The target is CecR, a transcriptional regulator from Enterobacteriaceae.

Target sequence: AQPQPDRAAIRELILRACKNMIKLLTQDDTVNLSKFISREQLSPTAAYHLVHEQVISPLHSHLTRLIAAWTGCDANDTRMILHTHALIGEILAFRLGKETILLRTGWTAFDEEKTELINQGLSQRSL

Starting antibody Fv, numbered sequentially along each chain: VH: EVQLVESGGGLVQPDGSLRLSCAVSGYTSDFFDRDNWIRQAPGKGLEWVASVLGGRVKWYNPSVKGRITISRDDSKNTFYLQMNSLRAEDTAVYYCAREPFFTPNGGLHVWGQGTLVTVSS VL: DIQLTQSPSSLSASVGDRVTITCRASQSVSLNLNNYLNWYQQKPGKAPKLLIYAASRLQSGVPSRFSGSGSGTDFTLTISSLQPEDFATYYCQQDLNFRATFGQGTKVEIK

This is the structural model for those sequences.
């Protein structure tokens, strides 16, 4: 066949990346990084600009390239950047609002089943 | 130490087929590693041939589209290049190369030493 | 596809010279602050070796005399003090759109 990126395969790849990010960000050993990033959003310092340049921006950019490939849009289209940001924001909400979600659901922790449930909702809303 | 080793090169007749393999050792492949085949015709520059990400997301150089298929088997820590309907212009050294997930800005950080494919009557 | 043009195609220089190689892309290979432009060194009979990725990030094990700069469409590889082991061909490569392309190469010969 004339292989082109299969849009469904690209979507599956994006969902796999999202699931991995949900698992990573809901683990206790990433709480200090999440606290740092959250505080820096409101009052950035030179430390944040370095972390942004070296880590955050490259990962955000890579995900933007995948979303652009999935939608068939130009990766430099601002709407692709915004879509990526919103997708990451949905994931971060489960880290930043973890206590609220646990209280509202009655869950005591996140596990594989709960991570998959979160990812399914994300796919319906944003993918 | 991560190593990539190509195999499967050799002499083949025009319109023939050949399957190249790239064995990866030194660590277990990550689903998000992106694997590539790069070729270099005698006396010429480098030309990207194909890449695969996540086992199913594949990109091809238009010059080889329809004749060449890349694939990856993570259970064997190996990826492949199936080449069909070979032509004289496909004569080249074929390199496999990997873009590791931990460097999301890209770059082919690890290369094999190459395998020669010669298409000649 | 994005075409990359290197300048010069070849050069001769003495040990100790500063060498500059340029790579111009037919369209931007940057996504905001992220440059999808890499540099490789290839010695005769050997596989290419990554020198610089993301336009300016030095690969592990590469001597600090190598540096990269640029963004958008214009990029530069610099060797601050050429050594005998730097005789090689240098390639730029872009991968913004997952359909990688290479420049035509720059052959550096030591006088």

All structures and binding outcomes here are computed predictions, not measurements.

The first candidate is light F98->E, replacing a CDR-L3 ring that rests against target H62, R65 and L66. The predicted interaction suffers greatly, and the starting design remains the parent. No reliable pose emerges. Glutamate could in principle pair with R65, but probably cannot replace the ring's nonpolar surface.

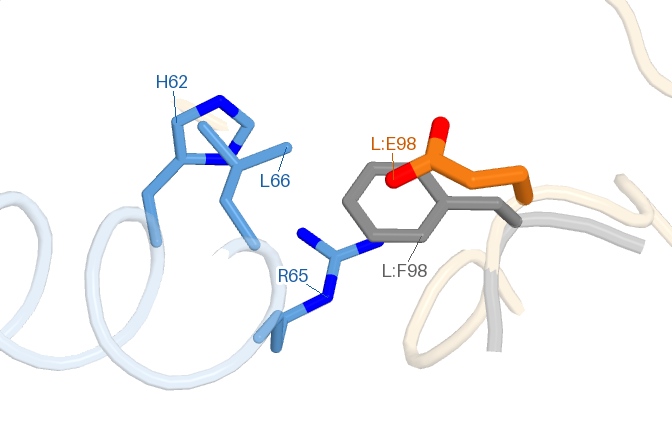
Light F98->E overlaid on the parent's pose near target H62, R65 and L66, with the old side chain gray, the new one orange and target residues blue. These views use one predicted model apiece and draw its polar contacts as dashes; the text counts only contacts that most of the models share.

Light N34->K changes a CDR-L1 residue that hydrogen-bonds to target S57 and touches S61. This variant is predicted to bind far less tightly than the parent and is dropped. Its placement is uncertain; lysine may forfeit the hydrogen bonds without offering useful packing.

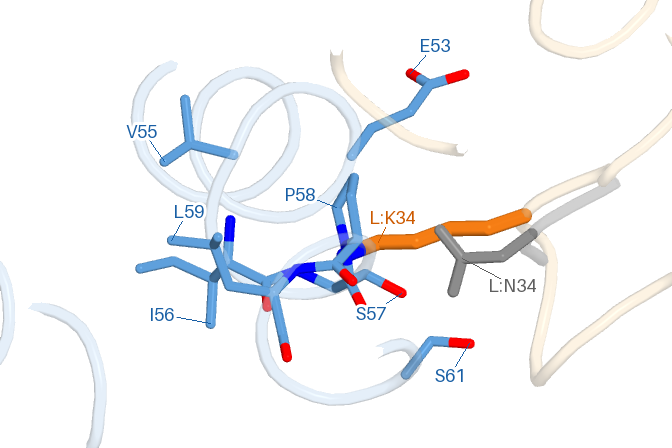
Light N34->K overlaid on the parent's pose near target S57, P58 and S61.

Light R57->T, in CDR-L2, replaces an arginine hydrogen-bonded to the backbone of target E53. The computed effect on binding is neutral, so the parent stays. Threonine makes no lasting contact, suggesting that the bond contributes little.

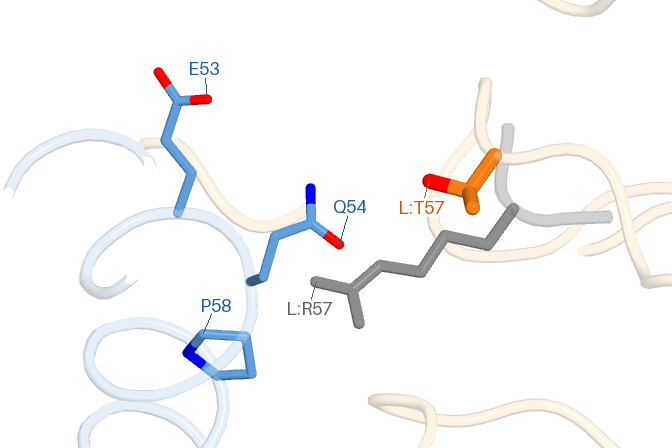
Light R57->T beside target E53, Q54 and P58.

Next is heavy N105->Q / light N34->R. Heavy N105, in CDR-H3, touches target P58, while light N34 bonds to target S57. The variant is expected to bind more tightly, and this candidate becomes the parent. Heavy Q105 only grazes target H62, and light R34 lies against target P58 and S61. Heavy V57 gains target P5, while light Y36 loses a hydrogen bond to target S61. Arginine's flat guanidinium may pack where lysine's tip cannot, but neither change is tested alone.

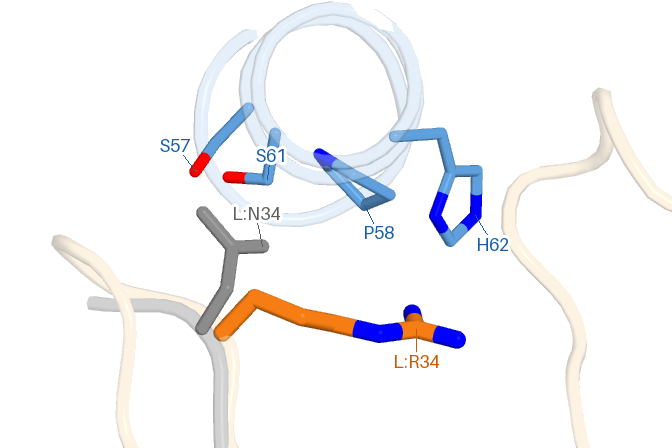
Light N34->R among target S57, P58, S61 and H62.

In heavy V57->S / heavy T103->R, the CDR-H2 valine covers target P5, A9, I10 and L13, and the CDR-H3 threonine bonds through its backbone to target H62. Relative to the parent, the pair is predicted to bind worse and is discarded. Serine only skims A9, I10 and L13, and arginine finds no steady partner. Lost hydrophobic cover and the lost bond could both matter.

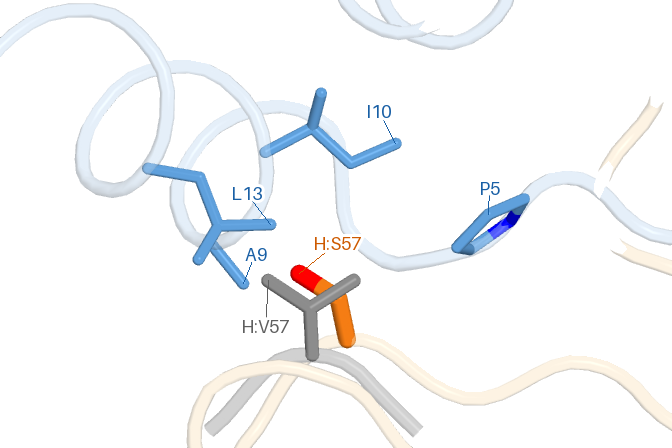
Heavy V57->S beside target P5, A9, I10 and L13.

Light L31->Y changes a CDR-L1 leucine nestled among target S61, T64, A75 and N76. The predicted interaction suffers badly, and leucine stays. The complex has no dependable pose, perhaps because the larger, rigid ring does not fit this site.

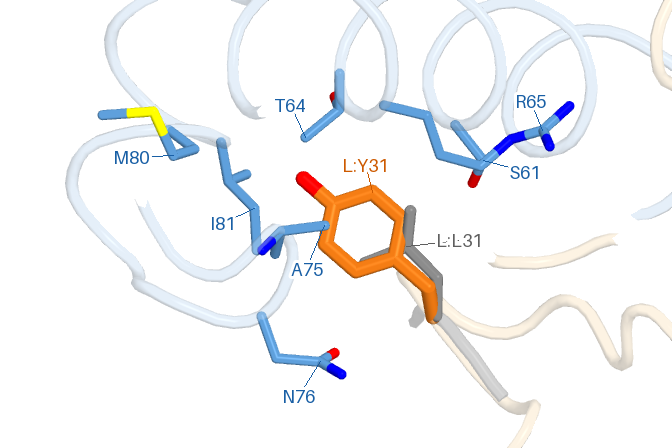
Light L31->Y overlaid on the parent's pose near target S61, T64, A75 and N76.

Heavy R34->D / light L33->G combines a CDR-H1 position lacking steady contact with a CDR-L1 leucine touching target S57. The variant is predicted to bind about as tightly as the parent and is not kept. Neither new residue engages the target. Light N32 gains hydrogen bonds to target H60 and S61, possibly offsetting lost packing at target S57 and P58.

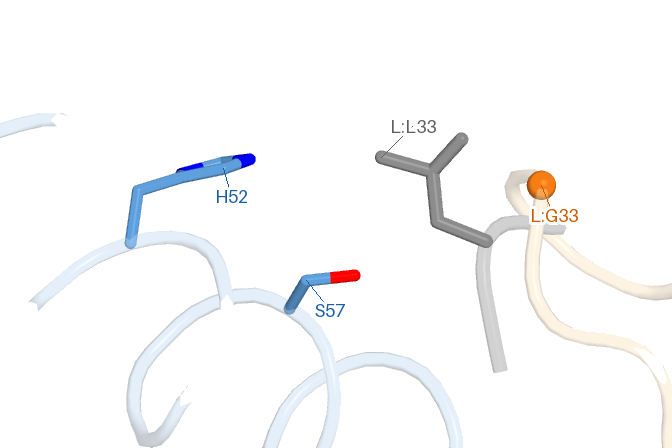
Light L33->G near target H52 and S57.

Heavy T103->I / light L33->V replaces the residues that bond to target H62 and touch target S57, respectively. The computed effect is unfavorable, and the parent stands. Both contacts disappear with nothing gained. Since the heavy T103 bond comes from the backbone, its side chain may matter by shaping the loop.

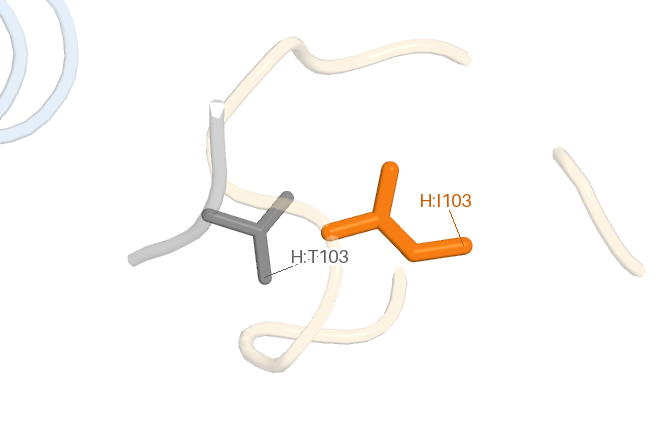
Heavy T103->I, with the parent overlaid on the new pose and no target residue close enough to draw.

In heavy F31->Y / heavy T103->M, the CDR-H1 phenylalanine leans on target L13 and R16, and the threonine bonds to target H62. Binding is expected to match the parent's, so neither change is carried forward. Tyrosine keeps both neighbors, methionine loses the bond, and light D95 gains a salt bridge to target R65. Gains and losses may cancel.

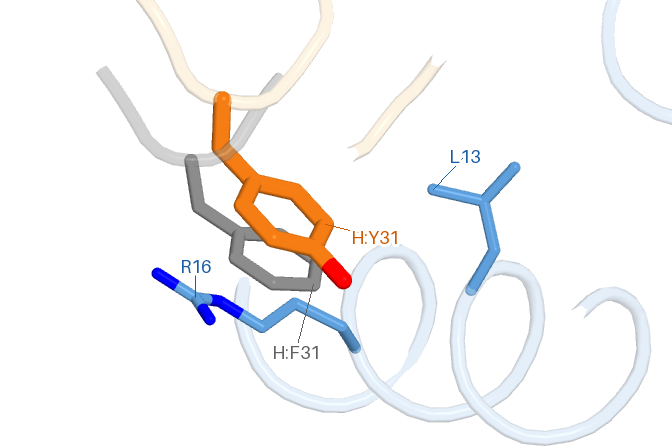
Heavy F31->Y against target L13 and R16.

Light L31->E revisits the leucine among target S61, T64, A75 and N76. Relative to the parent, it is predicted to bind far worse and is dropped. No trustworthy pose is found. Burying a charge is costly, and together with the tyrosine result this suggests a site needing a moderately sized hydrophobic group.

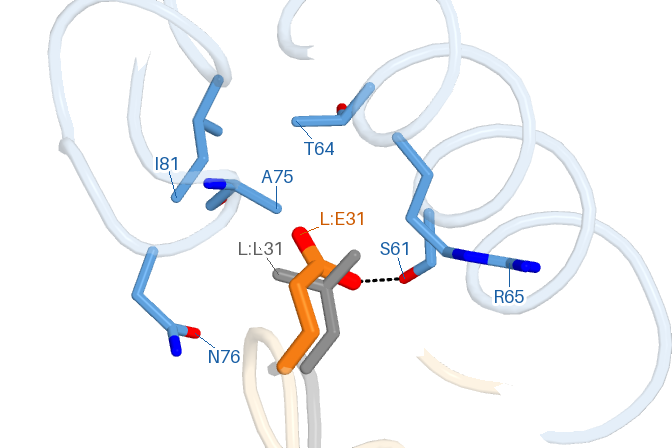
Light L31->E near target S61, T64, R65, A75 and N76.

Heavy F31->Y now appears alone, at the ring touching target L13 and R16. The predicted interaction benefits, making this the new parent. The contacts are unchanged and do not explain the gain, though a hydroxyl may suit the polar surroundings of R16. The comparison suggests that heavy T103->M masked this benefit earlier.

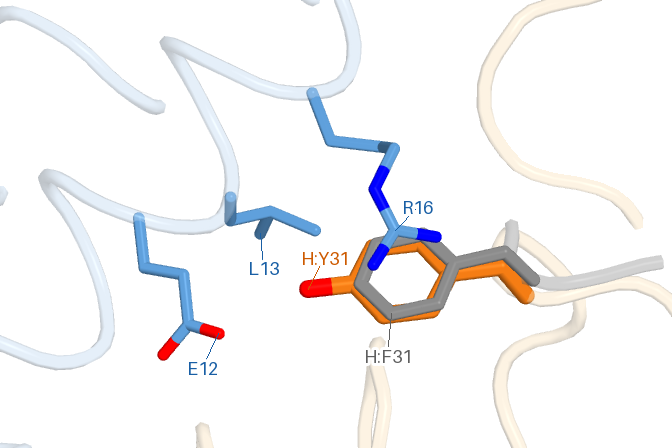
Heavy F31->Y beside target E12, L13 and R16.

Heavy D33->F / light L33->G changes a CDR-H1 aspartate with no steady partner and the leucine at target S57. The variant is predicted to bind less tightly than the parent and is set aside. Neither replacement holds a contact. Despite gains elsewhere, heavy Y31 loses target L13, heavy R56 loses target A9, and light Y36 loses packing against target S61. The glycine was tolerated in another pairing, so phenylalanine may be disturbing CDR-H1, though it is not tested alone.

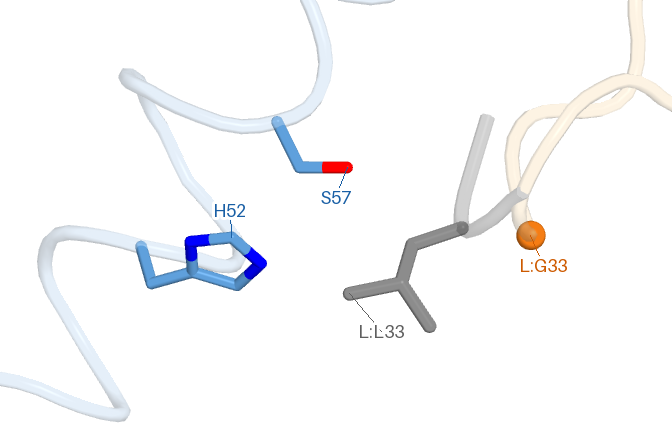
Light L33->G near target H52 and S57.

Heavy W59->F alters the CDR-H2 ring resting on target P5. The computed effect is unfavorable, so tryptophan stays. Phenylalanine still reaches P5, but heavy V57 no longer does, and heavy R56 loses target A9. The larger indole may support its neighbors' packing.

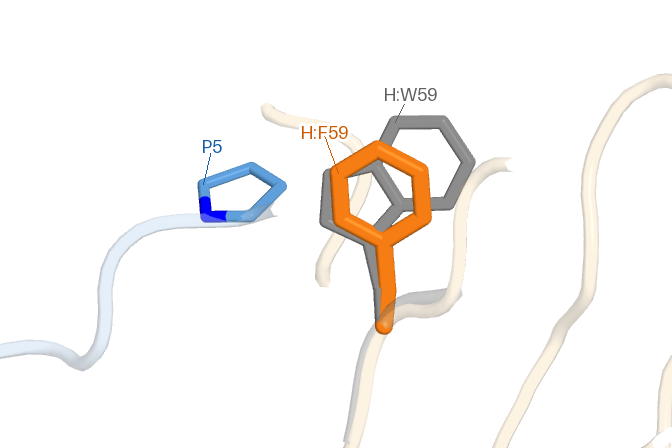
Heavy W59->F against target P5.

Heavy L53->Q / heavy W59->Q replaces CDR-H2 residues touching target L13 and P5, respectively. Binding is expected to be weaker, and the parent is retained. Both glutamines keep those partners, but heavy F102 loses target H62 and L63, and heavy K65 loses target P3. Polar amides probably suit these nonpolar surfaces poorly, though their separate effects are unknown.

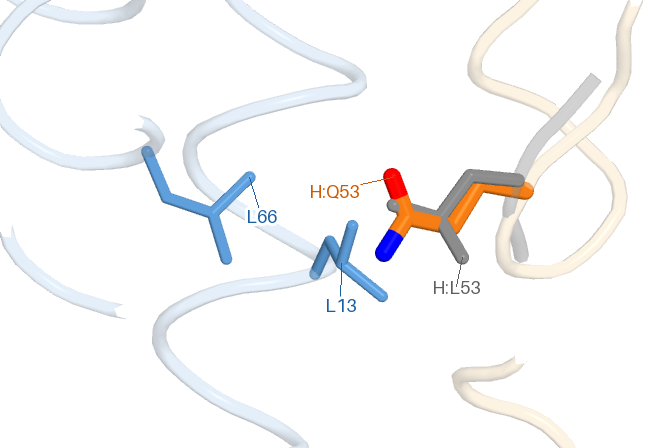
Heavy L53->Q near target L13 and L66.

Heavy L108->M changes a CDR-H3 residue with no regular target contact. Relative to the parent, it is predicted to bind about the same and is not adopted. Methionine also stays clear of the target, consistent with a neutral swap, although light R57 picks up target Q54.

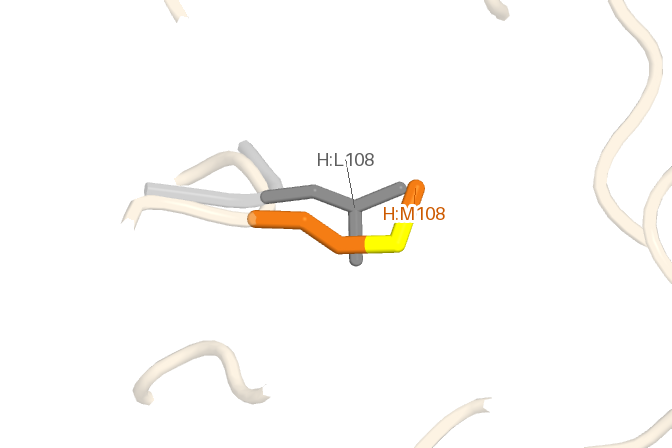
Heavy L108->M, with no target residue close enough to draw.

Heavy Y31->Q replaces the tyrosine against target L13 and R16. The predicted interaction is essentially unaffected, and the parent stays. Glutamine gives up L13 but still touches R16 and gains a backbone hydrogen bond with it, which may compensate for the missing ring.

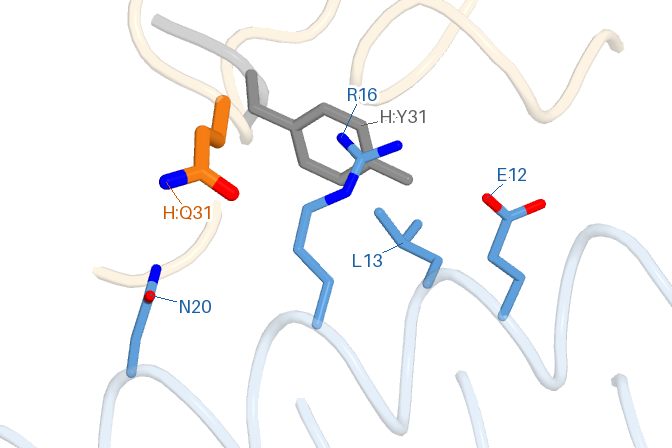
Heavy Y31->Q among target E12, L13, R16 and N20.

The best design carries heavy F31->Y / heavy N105->Q / light N34->R. It is predicted to bind better than the starting design, with moderate confidence in the modelled interface.

Final sequence: VH: EVQLVESGGGLVQPDGSLRLSCAVSGYTSDYFDRDNWIRQAPGKGLEWVASVLGGRVKWYNPSVKGRITISRDDSKNTFYLQMNSLRAEDTAVYYCAREPFFTPQGGLHVWGQGTLVTVSS VL: DIQLTQSPSSLSASVGDRVTITCRASQSVSLNLRNYLNWYQQKPGKAPKLLIYAASRLQSGVPSRFSGSGSGTDFTLTISSLQPEDFATYYCQQDLNFRATFGQGTKVEIK

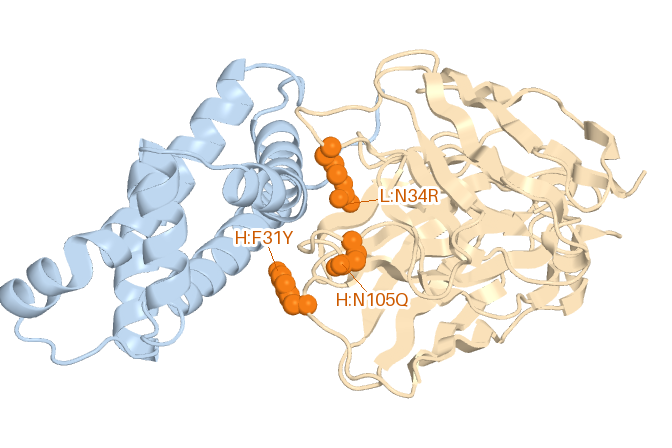
The final complex, with the target pale blue, the binder pale orange and side chains that differ from the start as orange spheres.

Against CecR, the predictions favor hydrophobic cover over two regions. Target P5, A9, I10 and L13 are met by heavy L53, V57 and W59, with the large ring preferred at heavy 59. The target stretch from S61 to L66 favors leucine at light 31 and phenylalanine at light 98, and also contacts heavy F101, heavy F102 and light Y36.

Beside target R16, heavy 31 does best with tyrosine or glutamine, both bearing neutral polar groups. Near target P58 and S61, light R34 is favored in combination with heavy Q105. Threonine appears preferable at heavy 103, as every replacement tried loses the backbone bond to target H62. Light 57 and heavy 108 tolerate the changes tried.

The predictions most strongly disfavor glutamate at light 31 or 98, tyrosine at light 31 and lysine at light 34. They also suggest avoiding smaller or polar replacements for the hydrophobic residues of CDR-H2.